# A nanobody at the strands and helices of an ABC transporter domain

A tyrosine stands out in this site on an ABC transporter domain-containing protein. It sits on a strand between acidic neighbours, with a short loop to one side and, to the other, a largely helical stretch that mixes leucines with charged side chains. The binder is a nanobody of 113 residues. None of the structures or effects described here has been tested by experiment; all are model-based predictions.

Target sequence: MLSLREVHKARGQGSQRYSLVIPRLELRAGQQYALVGPSGCGKSTLLDILALVSVPDRVQRFDFATSAGEYDIAELWREGLQKQLADLRSRHLGYVLQTGGLLGYLDVQSNIGLSRKLLGLADDGTVGQLAEQLEIGDQLRKKPAALSVGQRQRVSCARALAHSPQLLLADEPTAALDPLNAGRVMQLLLTQAKKQNACCLIATHDETLARSAGLAVLRIECRRDADGGVTATLGEPN

Starting binder: DVQLQASGGGSVQAGGSLRLSCVASQNFSRTNIRGWYRQVPGSQRERVALIIADDPDYAGSVEGRFTISRDNAKNSIYLQMNNLKPEDSAVYYCRAHKRQAYWGQGTQVTVSS

Predicted complex (target, then binder):
Amino acid sequence: MLSLREVHKARGQGSQRYSLVIPRLELRAGQQYALVGPSGCGKSTLLDILALVSVPDRVQRFDFATSAGEYDIAELWREGLQKQLADLRSRHLGYVLQTGGLLGYLDVQSNIGLSRKLLGLADDGTVGQLAEQLEIGDQLRKKPAALSVGQRQRVSCARALAHSPQLLLADEPTAALDPLNAGRVMQLLLTQAKKQNACCLIATHDETLARSAGLAVLRIECRRDADGGVTATLGEPN
Amino acid sequence: DVQLQASGGGSVQAGGSLRLSCVASQNFSRTNIRGWYRQVPGSQRERVALIIADDPDYAGSVEGRFTISRDNAKNSIYLQMNNLKPEDSAVYYCRAHKRQAYWGQGTQVTVSS
């Protein structure tokens, strides 16, 4: 699915420098992973690279395998092939934001179906089916403002899955929820992603929840370097 | 080892047409990036046209005049160059990327006014 080797991203200089190092990352199709680490340790930076929205500074390998074939992402960035990167994002990636990120002027049904509409996919009942599976089927005509935080997150999960992406990325999808709602949202998301055979990577600082959900754990660790800057390094899965 | 053999260059009057061909010694998938670059003496090599997954991308200076295409059965790509201008005169190199870049030897295109 994804294969990265020696991928580096840096921001700032001197004692203000932040560097992310991905020595090796292998995500297998249909497998479910958690990215754990403390707040501010670069989980979002790593997700942005995998989401094809942030260009890395240095890459030995960054391959993305789809049904159409294997893409060299580093080469797409180097050649400025923005249309190809956008096509990969819109067709193959789903993204769940920590704050839900729903469009307030659209009802639930329209929020969930947006990616399908932009891709020109048939209205085949998928949006309604996903809403039932994520336990928001009776909310379809409501606007986001009428929903609880947990309901908004379930709508956000449904939206991210509506076009059947091959890769689902979630950035702290349960951080704003109480423990019972967090567990429920996590379980509903993972169950539906598994039905679609989507590869999942969920960034969370809640390692206990990730392990209880059965996710393979990838750990980011930060250190302060001799120059005062910070280096975050992705470890091997366990 | 991959070898790329470019051909089809030559001299032509402004407004004329040429078709470049590039044959690879090894198969490339439709998601491998392939294309054409050109170089005028004293300048850096510049992108002309790329193709990936049957989706072409052109430099602005050639869009509408040049067409890149692919024949995977022949391990080949082509560049159809129409309405040629003197500023199109250059050595044209084919390029393919499969884990690393591979370059052809180049073929000279000369457009006289």
């Amino acid at each position: 699915m994804l294969s990265l080797r020696e991928v580096h991203k840096a921001r700032g200089q001197g004692s203000q420098r932040y560097s992310l190092v991905i020595p090796r990352l292998e995500l297998r199709a249909g497998q479910q992973y958690a990215l754990v680490g403390p707040s501010g340790c670069g989980k979002s930076t790593l997700l942005d690279i995998l989401a094809l929205v942030s260009v890395p500074d240095r890459v030995q390998r960054f391959d993305f395998a789809t049904s159409a074939g294997e893409y060299d992402i580093a080469e797409l960035w180097r050649e400025g092939l923005q249309k190809q990167l956008a096509d990969l994002r819109s067709r193959h990636l789903g993204y769940v934001l920590q704050t839900g990120g729903l469009l307030g002027y659209l009802d639930v049904q329209s929020n969930i179906g947006l990616s399908r509409k932009l891709l020109g996919l048939a209205d085949d009942g998928t949006v309604g089916q996903l809403a039932e599976q994520l336990e928001i089927g009776d909310q379809l005509r409501k606007k986001p403002a009428a929903l609880s935080v947990g309901q908004r997150q379930r709508v956000s999960c449904a939206r991210a899955l509506a076009h059947s992406p091959q890769l689902l990325l979630a950035d702290e999808p349960t951080a704003a929820l109480d423990p019972l709602n967090a567990g429920r949202v996590m379980q509903l998301l993972l169950t539906q992603a598994k039905k679609q055979n989507a590869c999942c990577l969920i960034a969370t600082h809640d390692e206990t929840l990730a392990r209880s959900a059965g996710l393979a754990v990838l750990r980011i660790e930060c250190r302060r370097d001799a120059d005062g800057g910070v280096t975050a390094t992705l470890g091997e899965p366990n | 080892d991959v070898q790329l053999q470019a051909s089809g260059g030559g001299s032509v009057q402004a407004g004329g047409s040429l078709r470049l061909s590039c044959v690879a010694s090894q198969n490339f998938s439709r998601t491998n990036i392939r294309g054409w670059y050109r170089q005028v003496p004293g300048s850096q090599r510049e992108r002309v046209a790329l193709i990936i997954a049957d989706d072409p991308d052109y430099a602005g200076s050639v869009e509408g005049r040049f067409t890149i295409s692919r024949d995977n059965a022949k391990n080949s790509i082509y560049l159809q160059m129409n309405n040629l201008k003197p500023e199109d005169s250059a050595v044209y190199y084919c390029r393919a990327h499969k884990r690393q870049a591979y370059w052809g030897q180049g073929t000279q295109v000369t457009v006289s006014s």

Residues are numbered sequentially along each chain, without an antibody numbering scheme, and all changes are in the binder. At the start, T31 and I33 of the binding loop CDR1 rest against target G69 and L76. In CDR2, I52 meets the target's tyrosine, Y71, and its Q84, while D57 lies against target L81 and D55 sits near the like charge of target D87. In CDR3, R95 forms a salt bridge with target E75 and H97 hydrogen-bonds to target D72. Binder R95 and R99 also lie near target R78 and R61, respectively.

## CDR2 and the surface around target L81

Computed against the starting design, D57Y is strongly negative for binding. The binder's aspartate lies against target L81, and an aromatic ring might seem a better partner for a leucine, yet the variant has no reliable position on the target. The ring may be too bulky, or the negative charge may matter. The starting design is kept.

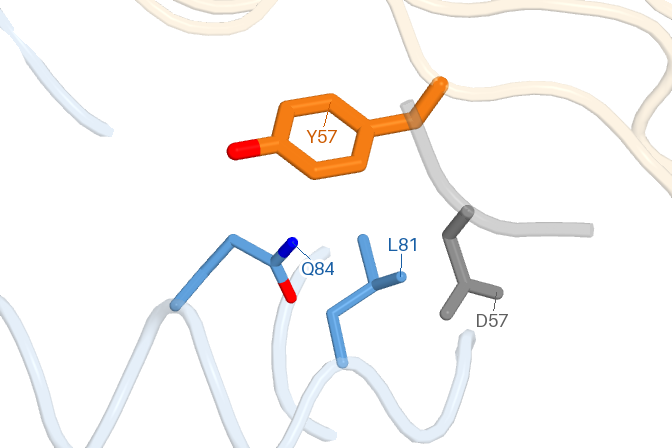
D57Y beside target L81 and Q84, with the old side chain in gray, the new one in orange and target residues in blue. These views use one predicted model apiece and draw its polar contacts as dashes; a bond that most other predictions lack is treated as absent in the text.

Against the starting design, I52K/D55V/D57N is predicted to make a far poorer binder. Valine removes the acid near target D87, but lysine brings a charge to where I52 fits against target Y71 and Q84, and asparagine neutralizes position 57. No dependable complex emerges. Burying a lysine is generally costly, although the effects of these changes cannot be separated. None is kept.

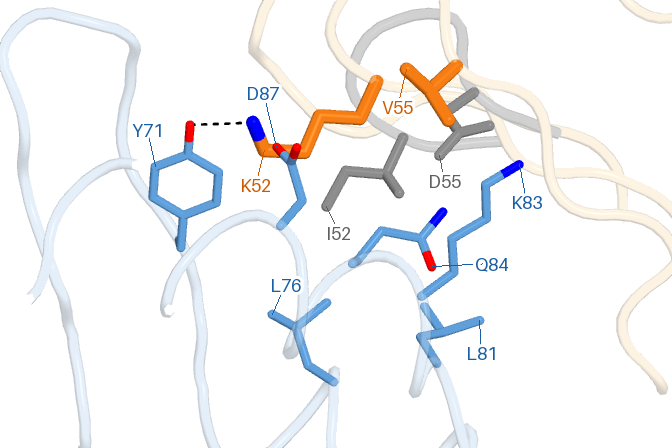
I52K and D55V with target Y71, L76, L81, K83, Q84 and D87.

The binder with I33T/L50R/R95Y is a much weaker predicted hit than the starting design, and is set aside. Threonine offers less nonpolar surface where I33 meets target L76, arginine replaces a leucine that grazes target L81, and tyrosine cannot reproduce the salt bridge from R95 to target E75. Any of these could contribute, and the variant's placement is too uncertain to show new contacts.

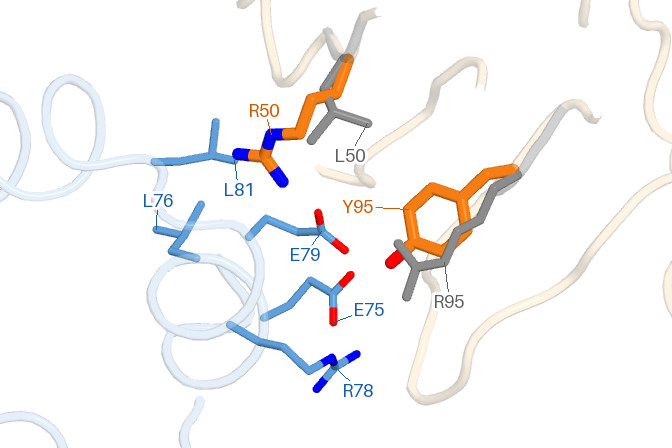
L50R and R95Y, overlaid on the earlier design's pose, with target E75, L76, R78, E79 and L81.

For the R30I/D57Y/K98R variant, predicted affinity declines sharply from that of the starting design, which stays in place. Binder R30 and K98 have no lasting contact with the target beforehand, and no clear binding mode is found afterwards. Since D57Y does similar harm alone, the tyrosine at the position facing target L81 is the likeliest cause.

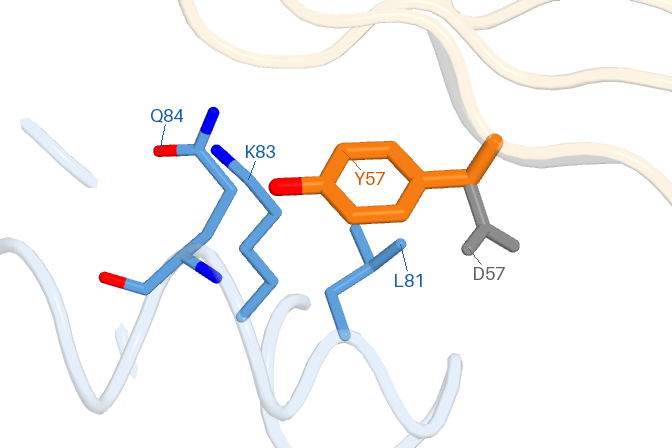
D57Y, overlaid on the earlier design's pose, with target L81, K83 and Q84.

With R30I/L50M/D57I, the modelled binder appears to hold the target far less tightly than the starting design does. Methionine and isoleucine offer nonpolar side chains at the positions near target L81, yet the variant finds no convincing fit and is dropped. Every variant so far that removes the acid at binder position 57 fares badly, which suggests a role for its charge, though only D57Y is tried alone.

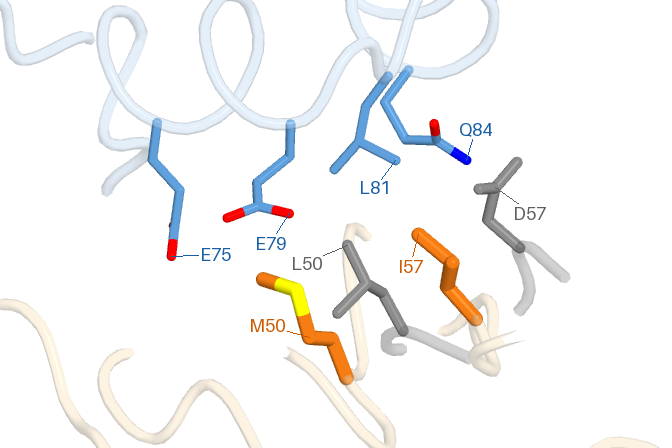
D57I and L50M with target E75, E79, L81 and Q84.

## Polar side chains of CDR3 and CDR2

Computed against the starting design, H97N is about flat for binding. The binder's histidine touches and hydrogen-bonds to target D72, whereas asparagine rests against target E75. Binder R95 also ceases to lie near the like charge of target R78. Either the gains and losses offset each other or the hydrogen bond contributes little. H97 is retained.

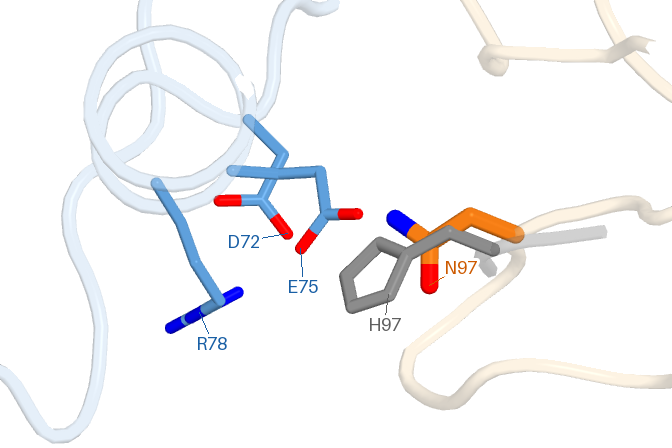
H97N with target D72, E75 and R78.

Against the starting design, D57E is predicted to make a better binder, and this becomes the best design so far. Glutamate keeps the negative charge, adds a methylene group and lies against target L81 just as aspartate does. The result fits a preference for an acid here, but the contacts do not explain the gain.

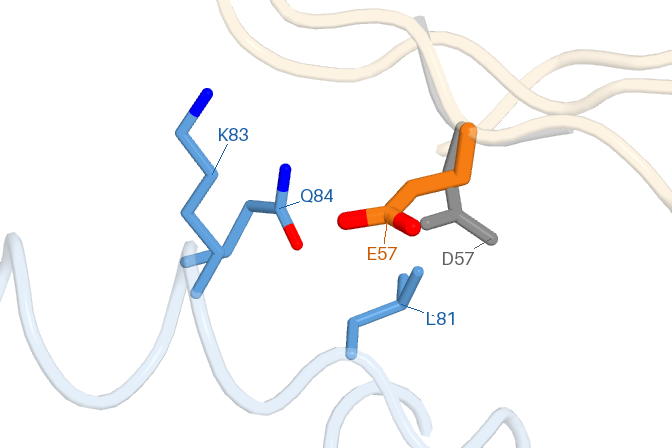
D57E with target L81, K83 and Q84.

The binder with R30S/R95P/R99Y is a far weaker predicted hit than the best design so far. In that design, binder R95 forms salt bridges with target E75 and E79, and R99 with target D63 and E70, while R30 only brushes target A68. The variant gives up all of these positive charges and cannot be placed reliably. Lost pairing with the target's acids is a plausible cause, and proline may also distort the base of CDR3. The changes are discarded.

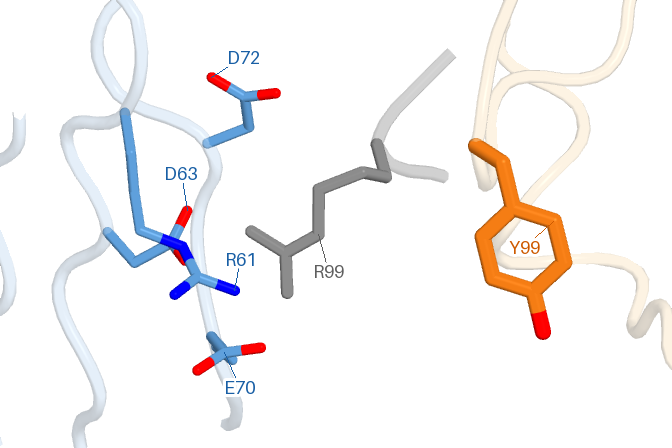
R99Y, overlaid on the earlier design's pose, with target R61, D63, E70 and D72.

For the I52M/D55Y/R99G variant, computed affinity falls steeply, and the D57E design remains the best so far. Flexible methionine replaces the branched side chain against target Y71 and Q84, and a large ring replaces an aspartate that skims Q84. Glycine removes the side chain that pairs with target D63 and E70. The bound arrangement is uncertain, and no single change can be blamed.

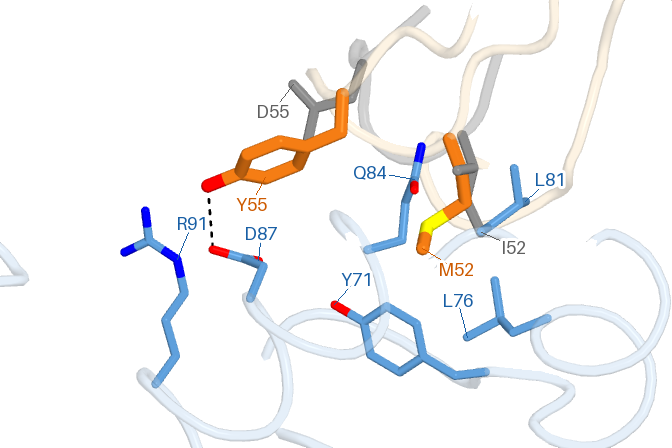
I52M and D55Y with target Y71, L76, L81, Q84, D87 and R91.

## Target Y71 and the margins of the interface

Computed against the best design so far, A53D is negative for binding and is not kept. The binder's alanine makes only glancing contact with target Y71. Aspartate presses against that tyrosine, hydrogen-bonds to it and forms a salt bridge with target R91, but binder I33 loses its contact with target L76. The new polar interactions may not repay the lost packing and the cost of stripping water from a carboxylate.

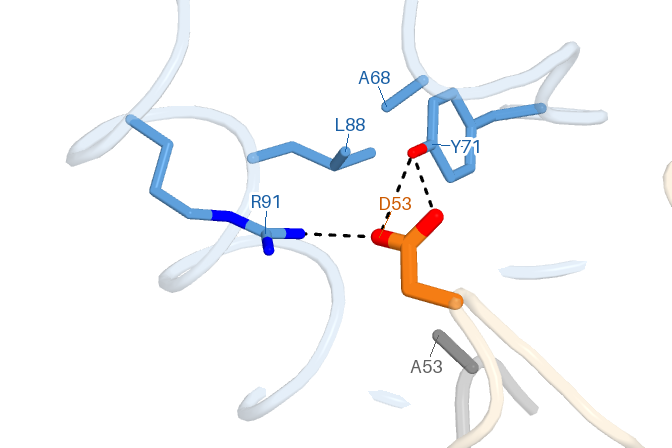
A53D with target A68, Y71, L88 and R91.

Against the best design so far, R34M/E57D/K98R is predicted to give a better binder, and all three changes are carried forward. Position 57 returns to aspartate, still against target L81, while binder positions 34 and 98 have no persistent target contact before or after. Elsewhere, binder D55 gains a salt bridge with target K83. Because glutamate is favored over aspartate when changed alone, an indirect effect of R34M or K98R, perhaps on loop shape, seems likely, though neither is isolated.

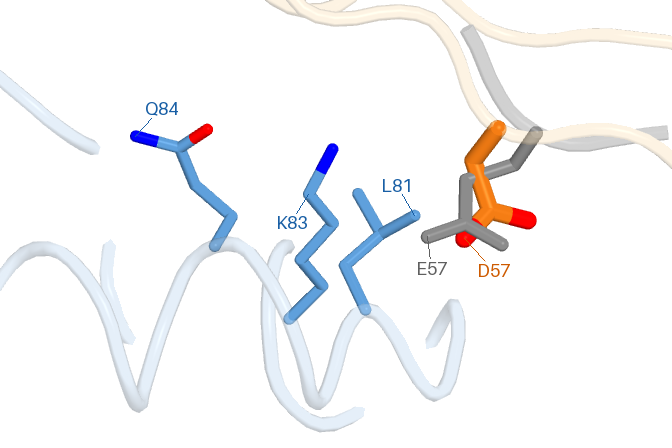
E57D with target L81, K83 and Q84.

The binder with R30T/I52V/A101D is a stronger predicted hit than the best design so far, and takes its place. The smaller V52 stays against target Y71 and exchanges target Q84 for L76, a better chemical match. T30 only brushes target A68, as arginine does, and D101 comes near the like charge of target E75. Binder S29 gains a hydrogen bond to the backbone of target A68, and the backbone of D55 gains one to target Q84, while I33 loses a contact with target L81. The loops may be settling more favorably, but the credit belongs to the changes as a set.

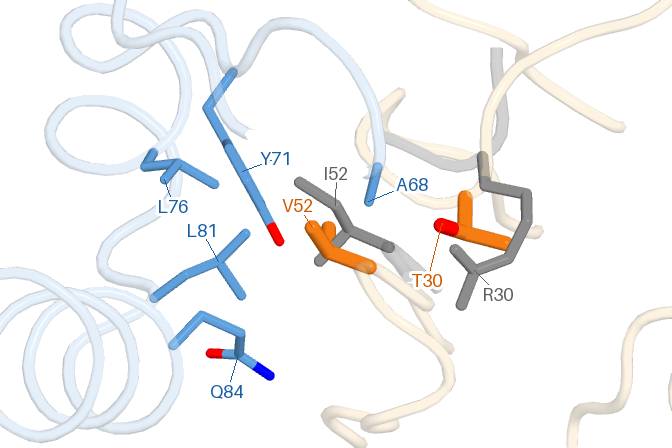
I52V and R30T with target A68, Y71, L76, L81 and Q84.

For the A53L variant, predicted affinity drops far below that of the best design so far. Leucine makes fuller contact than alanine, reaching target A68, G69 and Y71. However, binder T31 loses its packing against target A68 and G69, and S29 loses its hydrogen bond to that loop. Leucine seems to crowd CDR1 away. Together with A53D, this suggests that position 53 needs to stay small, and alanine is kept.

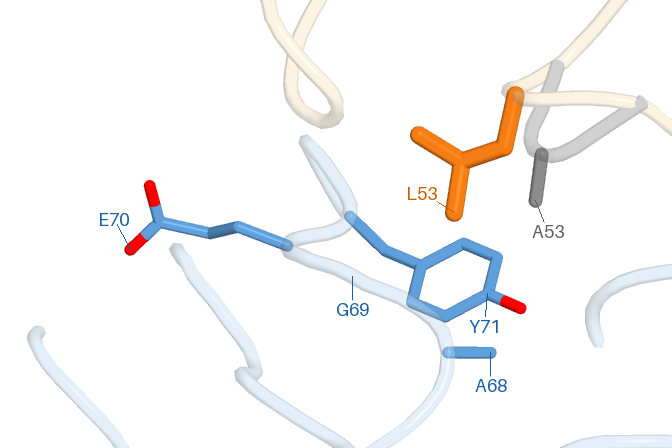
A53L with target A68, G69, E70 and Y71, the old binder overlaid on the new pose.

## The target's helical glutamates and the loop at A68

With R95Q, the binder is predicted to grip the target much less tightly than the best design so far. Arginine forms salt bridges with target E75 and E79, whereas the shorter, neutral glutamine scarcely reaches E75. Binder V52 shifts from target L76 to Q84, I33 picks up target L81, and D101 pairs with target R78, without making up the difference. This single change is the clearest evidence that the glutamates favor a positive partner, and R95 stays.

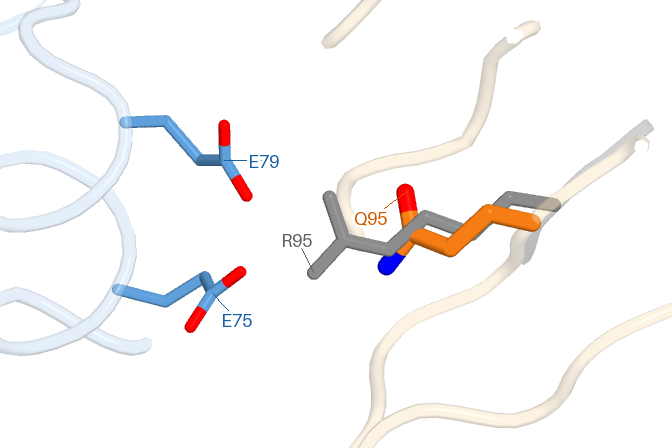
R95Q with target E75 and E79.

Computed against the best design so far, L50I/V52I/A53L is strongly negative for binding and is dropped. Binder position 50 keeps target L81 but loses E79, and position 52 keeps target Y71 while trading L76 for L81 and Q84. L53 again covers target A68, G69 and Y71. Binder S29 and T31 lose their hydrogen bonds to the target backbone at A68 and E70, and T31 no longer rests on A68. The resemblance to A53L alone suggests that the leucine could account for the decline.

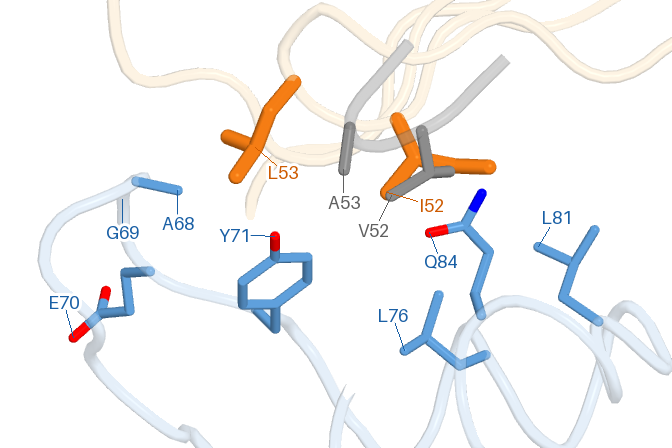
V52I and A53L with target A68, G69, E70, Y71, L76, L81 and Q84.

Against the best design so far, S29F/I33L/R95N is expected to leave a much poorer binder. F29 merely grazes target A68 and G69, without serine's hydrogen bond. L33 keeps target E75 but moves from L76 to E79 and L81, and N95 makes no lasting contact in place of arginine's salt bridges. Binder D55 also loses packing with target K83 and a hydrogen bond to Q84, although V52 gains target Q84 and D101 pairs with target R78. Given R95Q, the missing arginine probably explains much of the loss. None of the changes is kept.

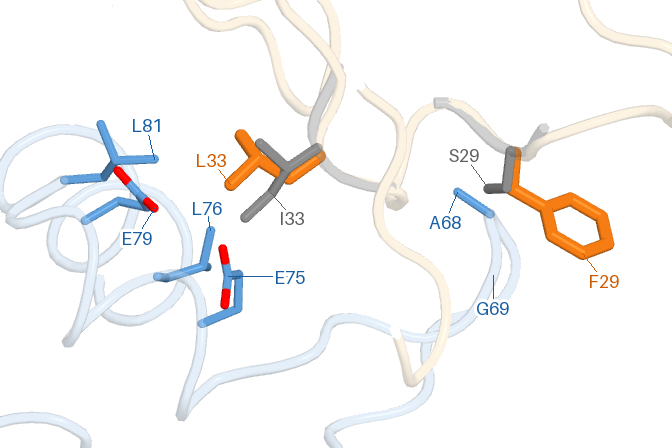
I33L and S29F with target A68, G69, E75, L76, E79 and L81.

The binder with S29T/T31F/R95Y is a far weaker predicted hit than the best design so far, and is set aside. T31 nestles against target A68, G69 and Y71 and hydrogen-bonds to the backbone of E70, in a space that may not admit phenylalanine. T29 keeps a hydroxyl but adds a branch, and Y95 lacks the charge that pairs with target E75 and E79. With no trustworthy structure for the variant, these explanations remain inferences.

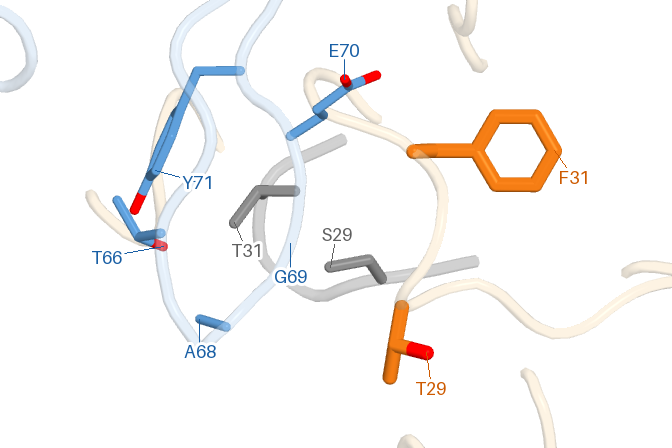
T31F and S29T, overlaid on the earlier design's pose, with target T66, A68, G69, E70 and Y71.

## The interface as a whole

The best design overall carries R30T/R34M/I52V/K98R/A101D, with position 57 back at its original aspartate. It is predicted to bind far better than the starting design, and its interface is modelled with confidence.

Final binder: DVQLQASGGGSVQAGGSLRLSCVASQNFSTTNIMGWYRQVPGSQRERVALIVADDPDYAGSVEGRFTISRDNAKNSIYLQMNNLKPEDSAVYYCRAHRRQDYWGQGTQVTVSS

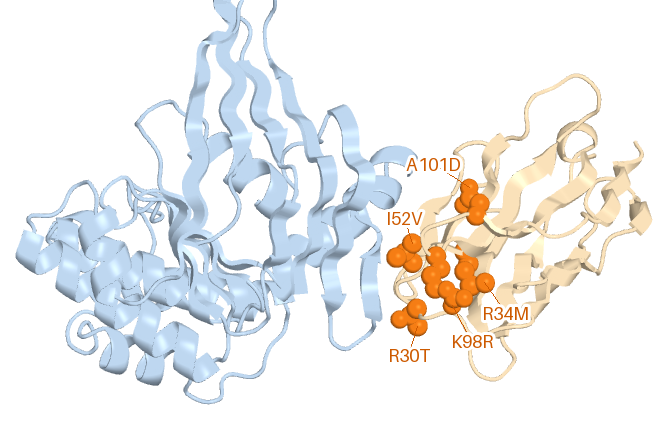
The whole final complex, with the target in pale blue, the binder in pale orange and side chains that differ from the start as orange spheres.

The predictions favor a binder that meets the target's acids with arginines. The best supported is R95, facing target E75 and E79, with the binder's framework residues Y37 and R47 also engaging E79. Binder R99 pairs with target D63 and E70, though it is never changed alone. H97, facing target D72, can give way to asparagine with little effect.

At the nonpolar centre, the favored design uses aliphatic side chains of modest size: I33 against target E75 and L76, L50 against target E79 and L81, and V52 against target Y71 and L76. Beside them it keeps an acid at position 57, on target L81, and D55 next to target K83 and Q84. The small hydroxyl-bearing S29 and T31 suit the target backbone from A68 to E70.

The predictions argue against removing the charge at binder position 95, putting tyrosine in place of the acid at 57, or enlarging A53. At position 53, both larger side chains tried make more contact with the target while packing by CDR1 is lost, and predicted binding is weaker.